# Changing a nanobody's interface with an excisionase-family protein

The starting design is a 122-residue nanobody that the calculation cannot place reliably on its target, an excisionase-family DNA-binding domain protein from *Caldicellulosiruptor acetigenus*. Every structure and binding effect described here is a computational prediction, and none was measured.

Target sequence: MEIINLQKQREKIKRATYNIEEIAKLLGVSYKLASKLVHSKGFPKIQIGRRILVPKDLFWDWLKTNPEIKI

Starting nanobody: QVQLVESGGGLVQAGGSLRLSCAASGRTDNTGSMGWFRQAPGKERDIVAAIFKRIGSTYYADSVKGRFTISRDNAKNTVYLQMNSLKPEDTAVYYCNAIRVDRDTNKIRSSWGQGTQVTVSS

Residues are numbered sequentially along each chain, without an antibody numbering scheme. Every swap is in the nanobody, and each mutant is compared with the current lead, initially the starting design.

## R103Q/T105S/I108R

The calculation disfavors R103Q/T105S/I108R. These CDR3 swaps remove one positive charge, trim a threonine and put a new charge in place of a hydrophobic side chain. Neither design has a dependable pose, so contacts cannot explain the difference.

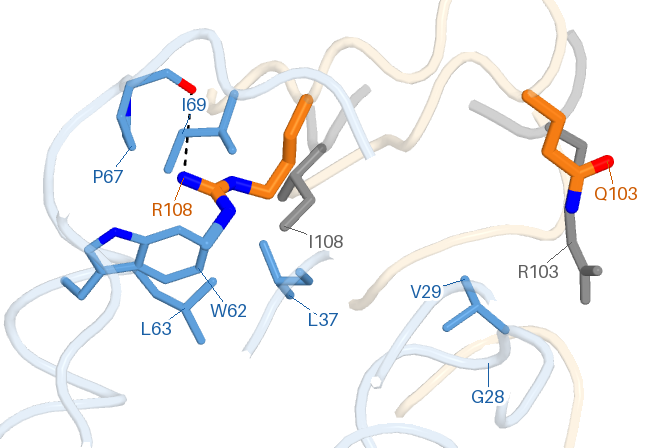
I108R and R103Q near target Gly28, Val29 and Ile69, with old side chains gray, new ones orange and target residues blue. Only one of the repeated predictions is pictured each time, with dashes for its possible hydrogen bonds; the text follows the consensus of the predictions, so the two can differ.

## T31I/G32N/S110L

Predicted affinity increases with T31I/G32N/S110L, which becomes the current lead. A defined pose now appears. In CDR1, Asn32 lies against target Leu27 and Gly28, while Ile31 finds no consistent partner. In CDR3, Leu110 meets target Leu63 and Pro67 and forms a backbone hydrogen bond with that proline. Leucine suits this nonpolar patch, although its contribution is not isolated.

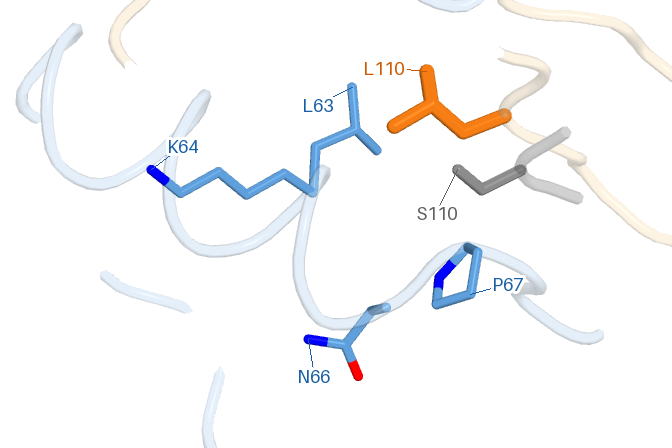
S110L beside target Leu63, Lys64 and Pro67.

## I108V

I108V is disfavored by the calculation. Ile108 in CDR3 touches target Leu27, Val29, Ile69 and Ile71, and its backbone hydrogen-bonds to Ile69. With valine, one carbon smaller, the pose becomes uncertain. This lead may depend on the extra hydrophobic contact.

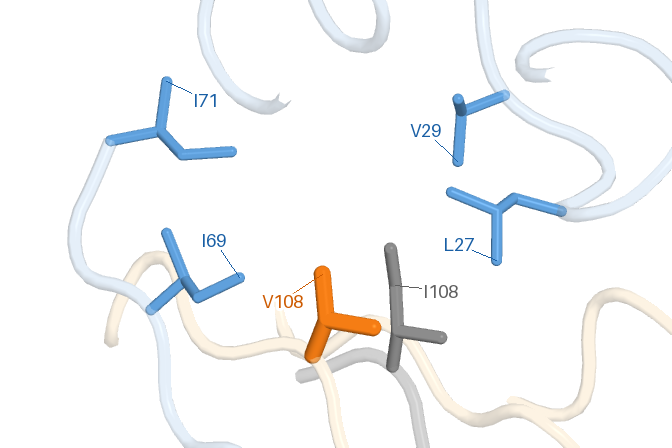
I108V among target Leu27, Val29, Ile69 and Ile71.

## N106G

N106G lowers predicted affinity. Asn106 in CDR3 makes a backbone hydrogen bond with target Ile71, whereas the mutant has no reliable placement. Glycine could make the same bond, but its flexibility may leave the loop less ready to do so.

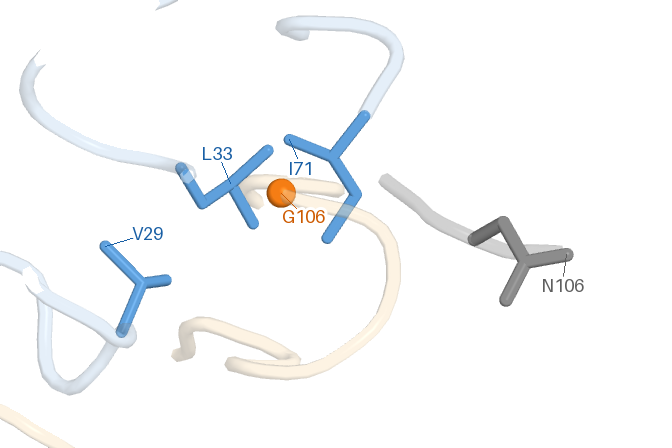
N106G laid onto the earlier design's pose, near target Val29, Leu33 and Ile71.

## R109Y

With R109Y, predicted affinity decreases. Arg109 in CDR3 rests against target Glu68 and forms a salt bridge with it. Tyrosine supplies bulk without the complementary charge, which may be why the mutant no longer docks convincingly.

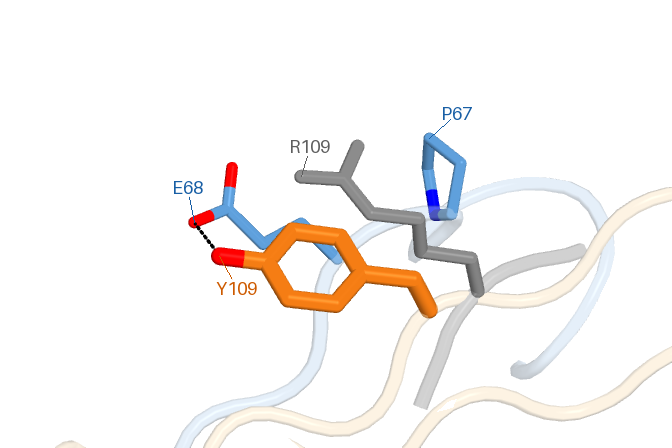
R109Y beside target Pro67 and Glu68.

## Y59V

The calculation disfavors Y59V. Tyr59 in CDR2 lies against Lys56 and Trp60 on a target helix, and the pose loses definition without it. A short, branched valine probably cannot cover the surface that the flat ring does.

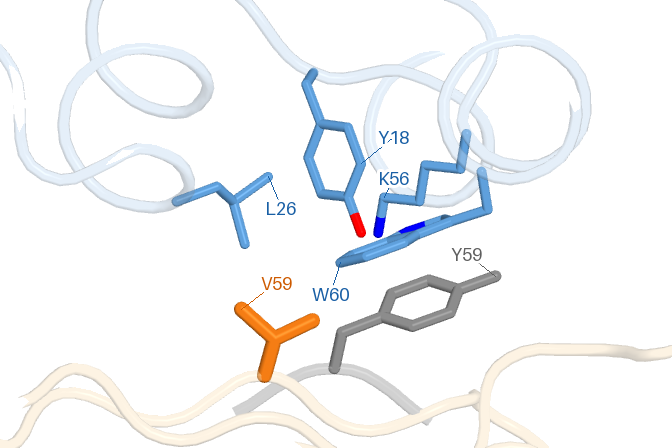
Y59V near target Tyr18, Lys56 and Trp60.

## N106L/K107R/L110D

Predicted affinity falls for N106L/K107R/L110D, and the pose is unresolved. In the current lead, these CDR3 positions supply the backbone bond to target Ile71, a salt bridge from Lys107 to target Glu68, and the contacts with target Leu63 and Pro67. Arginine preserves the charge, while aspartate seems poorly suited to the nonpolar site at 110. Any of the three swaps could contribute.

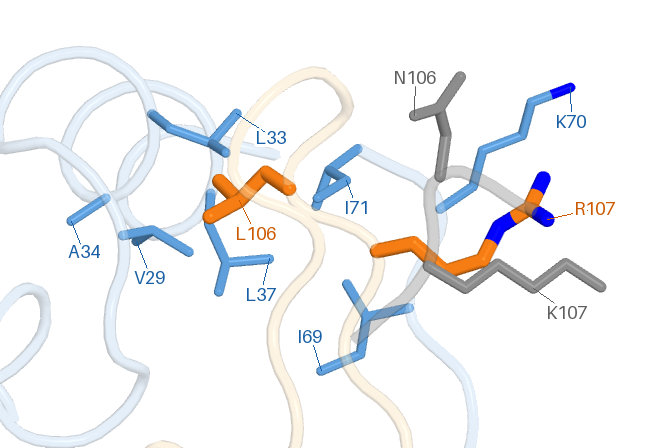
N106L and K107R laid onto the earlier design's pose, near target Leu33, Lys70 and Ile71.

## Y59W

Y59W is strongly disfavored by the calculation. Tryptophan keeps an aromatic surface for target Lys56 and Trp60, yet no dependable pose remains. Taken with the valine result, this suggests that tyrosine's size and shape matter here, and possibly its hydroxyl.

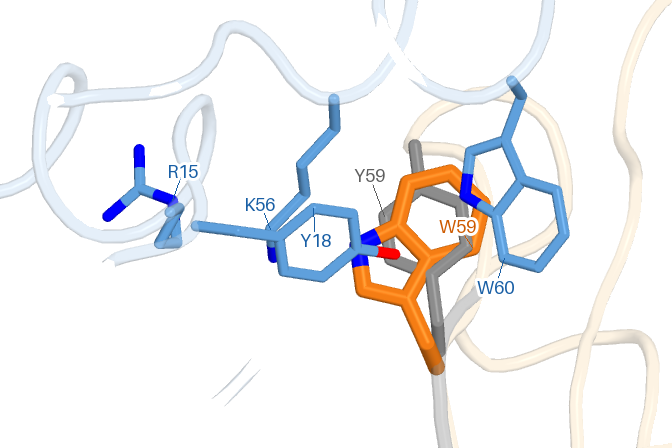
Y59W laid onto the earlier design's pose, near target Tyr18, Lys56 and Trp60.

## F52I/R54E

F52I/R54E raises predicted affinity and becomes the current lead. In CDR2, Phe52 touched target Lys25 and Leu26, and Ile52 keeps the leucine contact. Arg54 had no regular partner, whereas Glu54 grazes target Lys25, where a negative charge is plausibly more welcome.

Elsewhere, nanobody Glu44 loses an unfavorable approach to target Asp61, and nanobody Lys107 stops resting against target Glu68. The gain cannot be assigned to either swap alone.

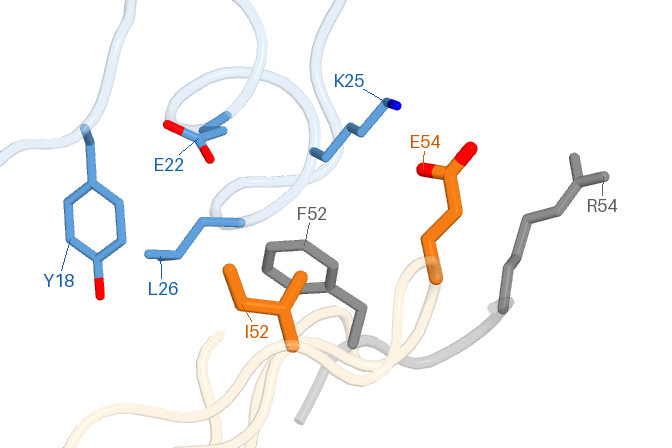
F52I and R54E near target Glu22, Lys25 and Leu26.

## N32Y/A50I/Y59L

N32Y/A50I/Y59L sharply decreases predicted affinity and leaves the docking uncertain. Asn32 sits against target Leu27 and Gly28, and Ala50 in CDR2 against target Trp60, so larger side chains may crowd both sites. Leucine also removes the ring at 59 that meets target Lys56 and Trp60. These effects cannot be separated.

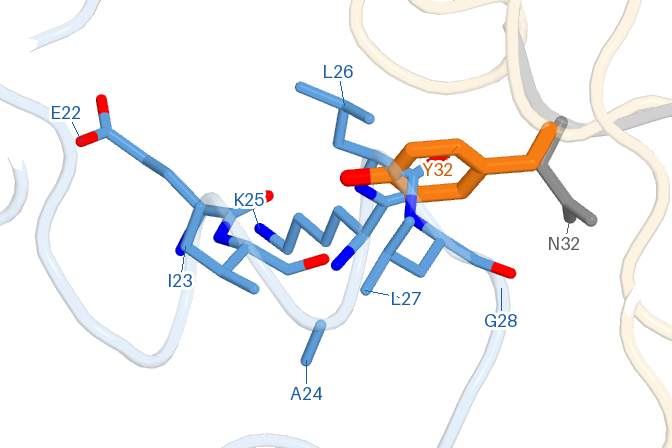
N32Y laid onto the earlier design's pose, near target Leu26, Leu27 and Gly28.

## I108V in the Ile52/Glu54 background

This time I108V is favored by the calculation, and it is carried forward. Val108 gives up isoleucine's contacts with target Val29 and Ile71 but keeps Leu27, Ile69 and the backbone bond to Ile69. Nanobody Lys107 regains its contact with target Glu68.

The contacts do not clearly explain the reversal. The CDR2 swaps may have altered how the nanobody sits, so a result in one background need not transfer to another.

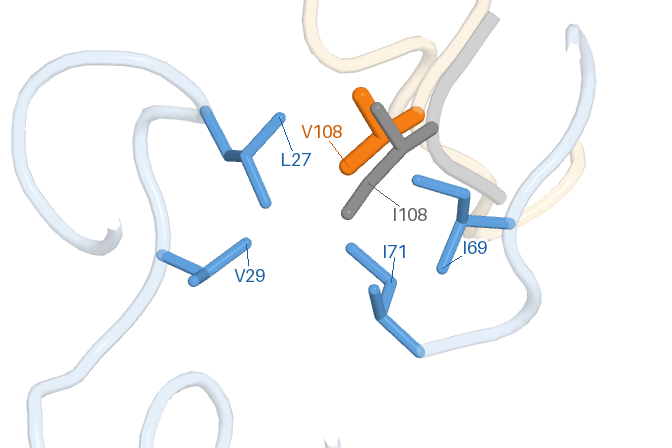
I108V beside target Leu27, Val29, Ile69 and Ile71.

## S33Y/I52T/V108I

The calculation strongly disfavors S33Y/I52T/V108I and finds no settled pose. Ser33 in CDR1 hydrogen-bonds to the backbone of target Leu26, where tyrosine may be too large. Threonine makes position 52 more polar against target Lys25 and Leu26. Restoring Ile108 beside target Leu27 and Ile69 undoes the previous favorable swap, but the loss belongs to the set.

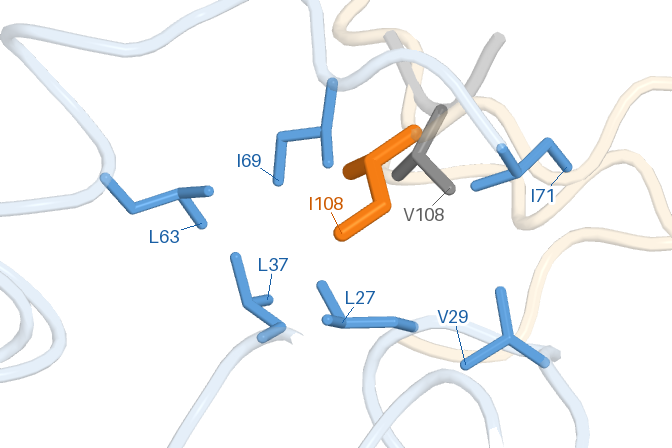
V108I laid onto the earlier design's pose, near target Leu27, Val29 and Ile69.

## I55R/Y59W/R109E

Predicted affinity drops steeply with I55R/Y59W/R109E, and the placement becomes unreliable. Ile55 in CDR2 only brushes target Lys25, and arginine would bring a like charge there. Glu109 would replace the salt bridge to target Glu68 with repulsion. Y59W, facing target Lys56 and Trp60, was already strongly disfavored alone, so the cost of the charge swaps is unknown.

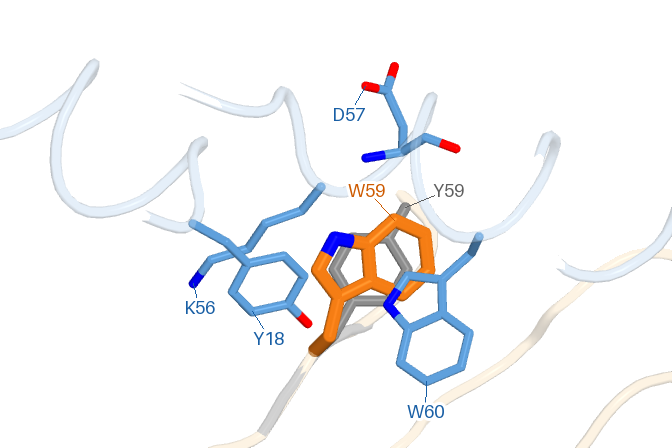
Y59W laid onto the earlier design's pose, near target Lys56, Asp57 and Trp60.

## V101T

V101T increases predicted affinity, giving a new lead. Val101 in CDR3 rested against target Gly28, while Thr101 hydrogen-bonds to the backbone of target Leu27. Threonine has nearly valine's shape but replaces a methyl with a hydroxyl, which probably suits the exposed backbone at this helix end. Nanobody Asn106 also gains contact with target Leu33.

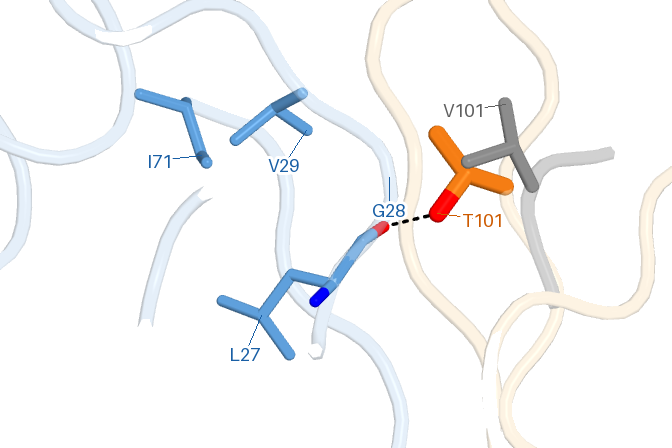
V101T near target Leu27, Gly28 and Val29.

## I99V

I99V leaves predicted affinity essentially unchanged, and the current lead stays. Ile99 in CDR3 touches target Leu27, Trp60 and Leu63, and valine trades Leu63 for Leu26. The Thr101 hydrogen bond disappears, as does the packing of Asn106 against target Leu33 and Arg109 against target Glu68. The contacts do not show why these losses cost so little.

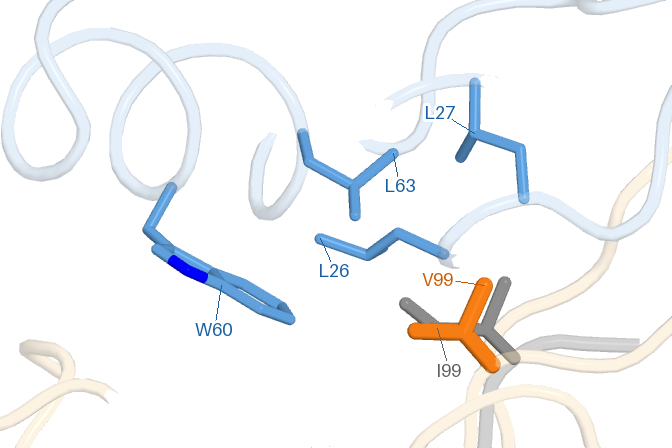
I99V among target Leu26, Leu27, Trp60 and Leu63.

## N106G in the Thr101 background

N106G is again disfavored by the calculation. Here a pose survives, but Gly106 only skims target Ile69, Lys70 and Ile71. Asparagine's contact with target Leu33 and backbone bond to Ile71 are both gone, consistent with a loop loosened by glycine.

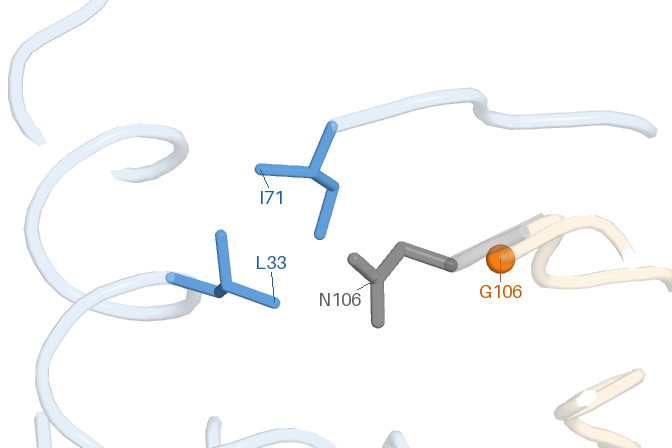
N106G near target Leu33 and Ile71.

## S33A/I99V/K107V

The calculation favors S33A/I99V/K107V, and all three swaps are kept. Ala33 loses serine's hydrogen bond but still touches target Leu26. Val99 meets target Leu26 and Trp60, giving up Leu27 and Leu63. Where Lys107 had only glancing contacts, Val107 sits against target Glu68 and Lys70. Valine's preference for extended backbone may help it lie along that strand.

Nanobody Ile52 and Tyr59 gain target Tyr18 and Asp57, respectively, while Val108 loses its packing against target Ile69. I99V alone was neutral, so the benefit probably involves the other swaps or their combination.

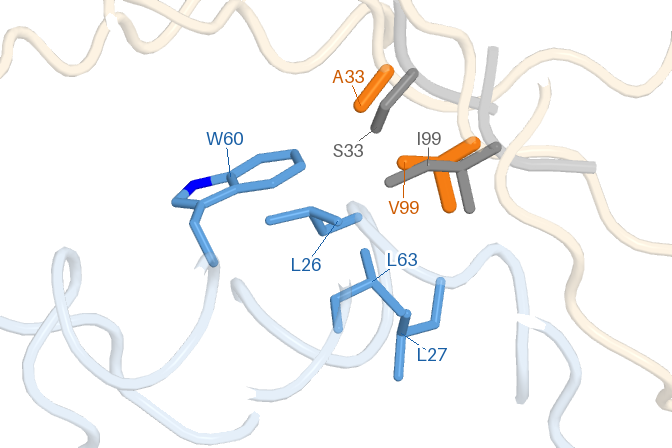
I99V and S33A near target Leu26, Leu27 and Trp60.

## N106D

N106D makes no appreciable difference to predicted affinity and is not kept. Asp106 loses the contact with target Leu33 but preserves the backbone bond to target Ile71, and nanobody Val108 again touches target Ile69. Together with the glycine results, this suggests that the backbone bond matters more than the Leu33 contact.

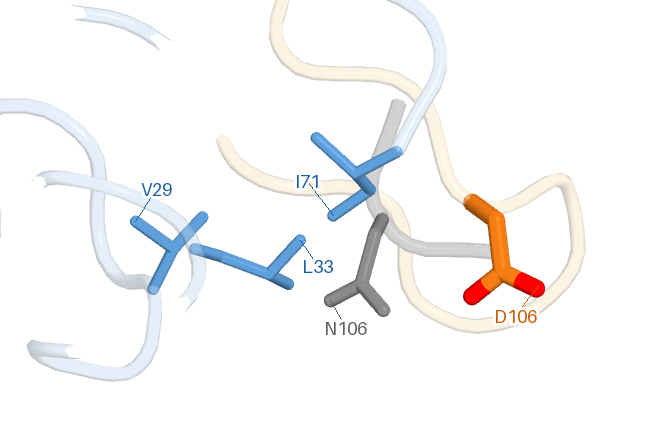
N106D near target Val29, Leu33 and Ile71.

## The final design

The best design overall carries T31I/G32N/S33A/F52I/R54E/I99V/V101T/K107V/I108V/S110L. Its predicted affinity is far higher than the starting design's, and its modelled interface is well defined.

Final nanobody: QVQLVESGGGLVQAGGSLRLSCAASGRTDNINAMGWFRQAPGKERDIVAAIIKEIGSTYYADSVKGRFTISRDNAKNTVYLQMNSLKPEDTAVYYCNAVRTDRDTNVVRLSWGQGTQVTVSS

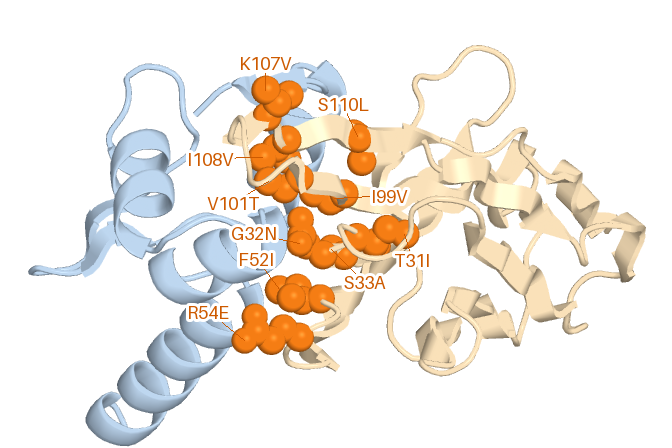
The whole final complex, with the target pale blue, the nanobody pale orange and side chains that differ from the start as orange spheres.

## What the predictions favor against this target

The predictions favor a CDR3 that runs along the target's C-terminal strand, with backbone bonds from nanobody positions 106, 108 and 110 to target Ile71, Ile69 and Pro67. Asparagine or aspartate serves at 106, and valine fits at 107. Position 108 takes a branched hydrophobic residue whose preferred size depends on the background. Arg109 complements target Glu68, and Leu110 covers target Leu63 and Pro67.

Around target Lys25 to Gly28, the modelled interface combines polar and nonpolar contacts. Nanobody Asn32, Thr101 and Arg103 hydrogen-bond to the target backbone, Ala33 and Ile52 cover target Leu26, and Glu54 lies beside target Lys25.

Target Trp60 is surrounded by nanobody Phe37, Ile47, Ala50, Tyr59 and Val99, with isoleucine also tolerated at 99. Nearby, framework Glu44 and Asp46 form salt bridges with target Lys64, though neither was varied.

The clearest things to avoid are glycine at 106, tyrosine in place of Arg109, and valine or tryptophan in place of Tyr59. Bulky residues at 32, 33 and 50, acids at 109 and 110, and arginine at 55 also look unfavorable in the predictions, but each appeared only alongside other swaps.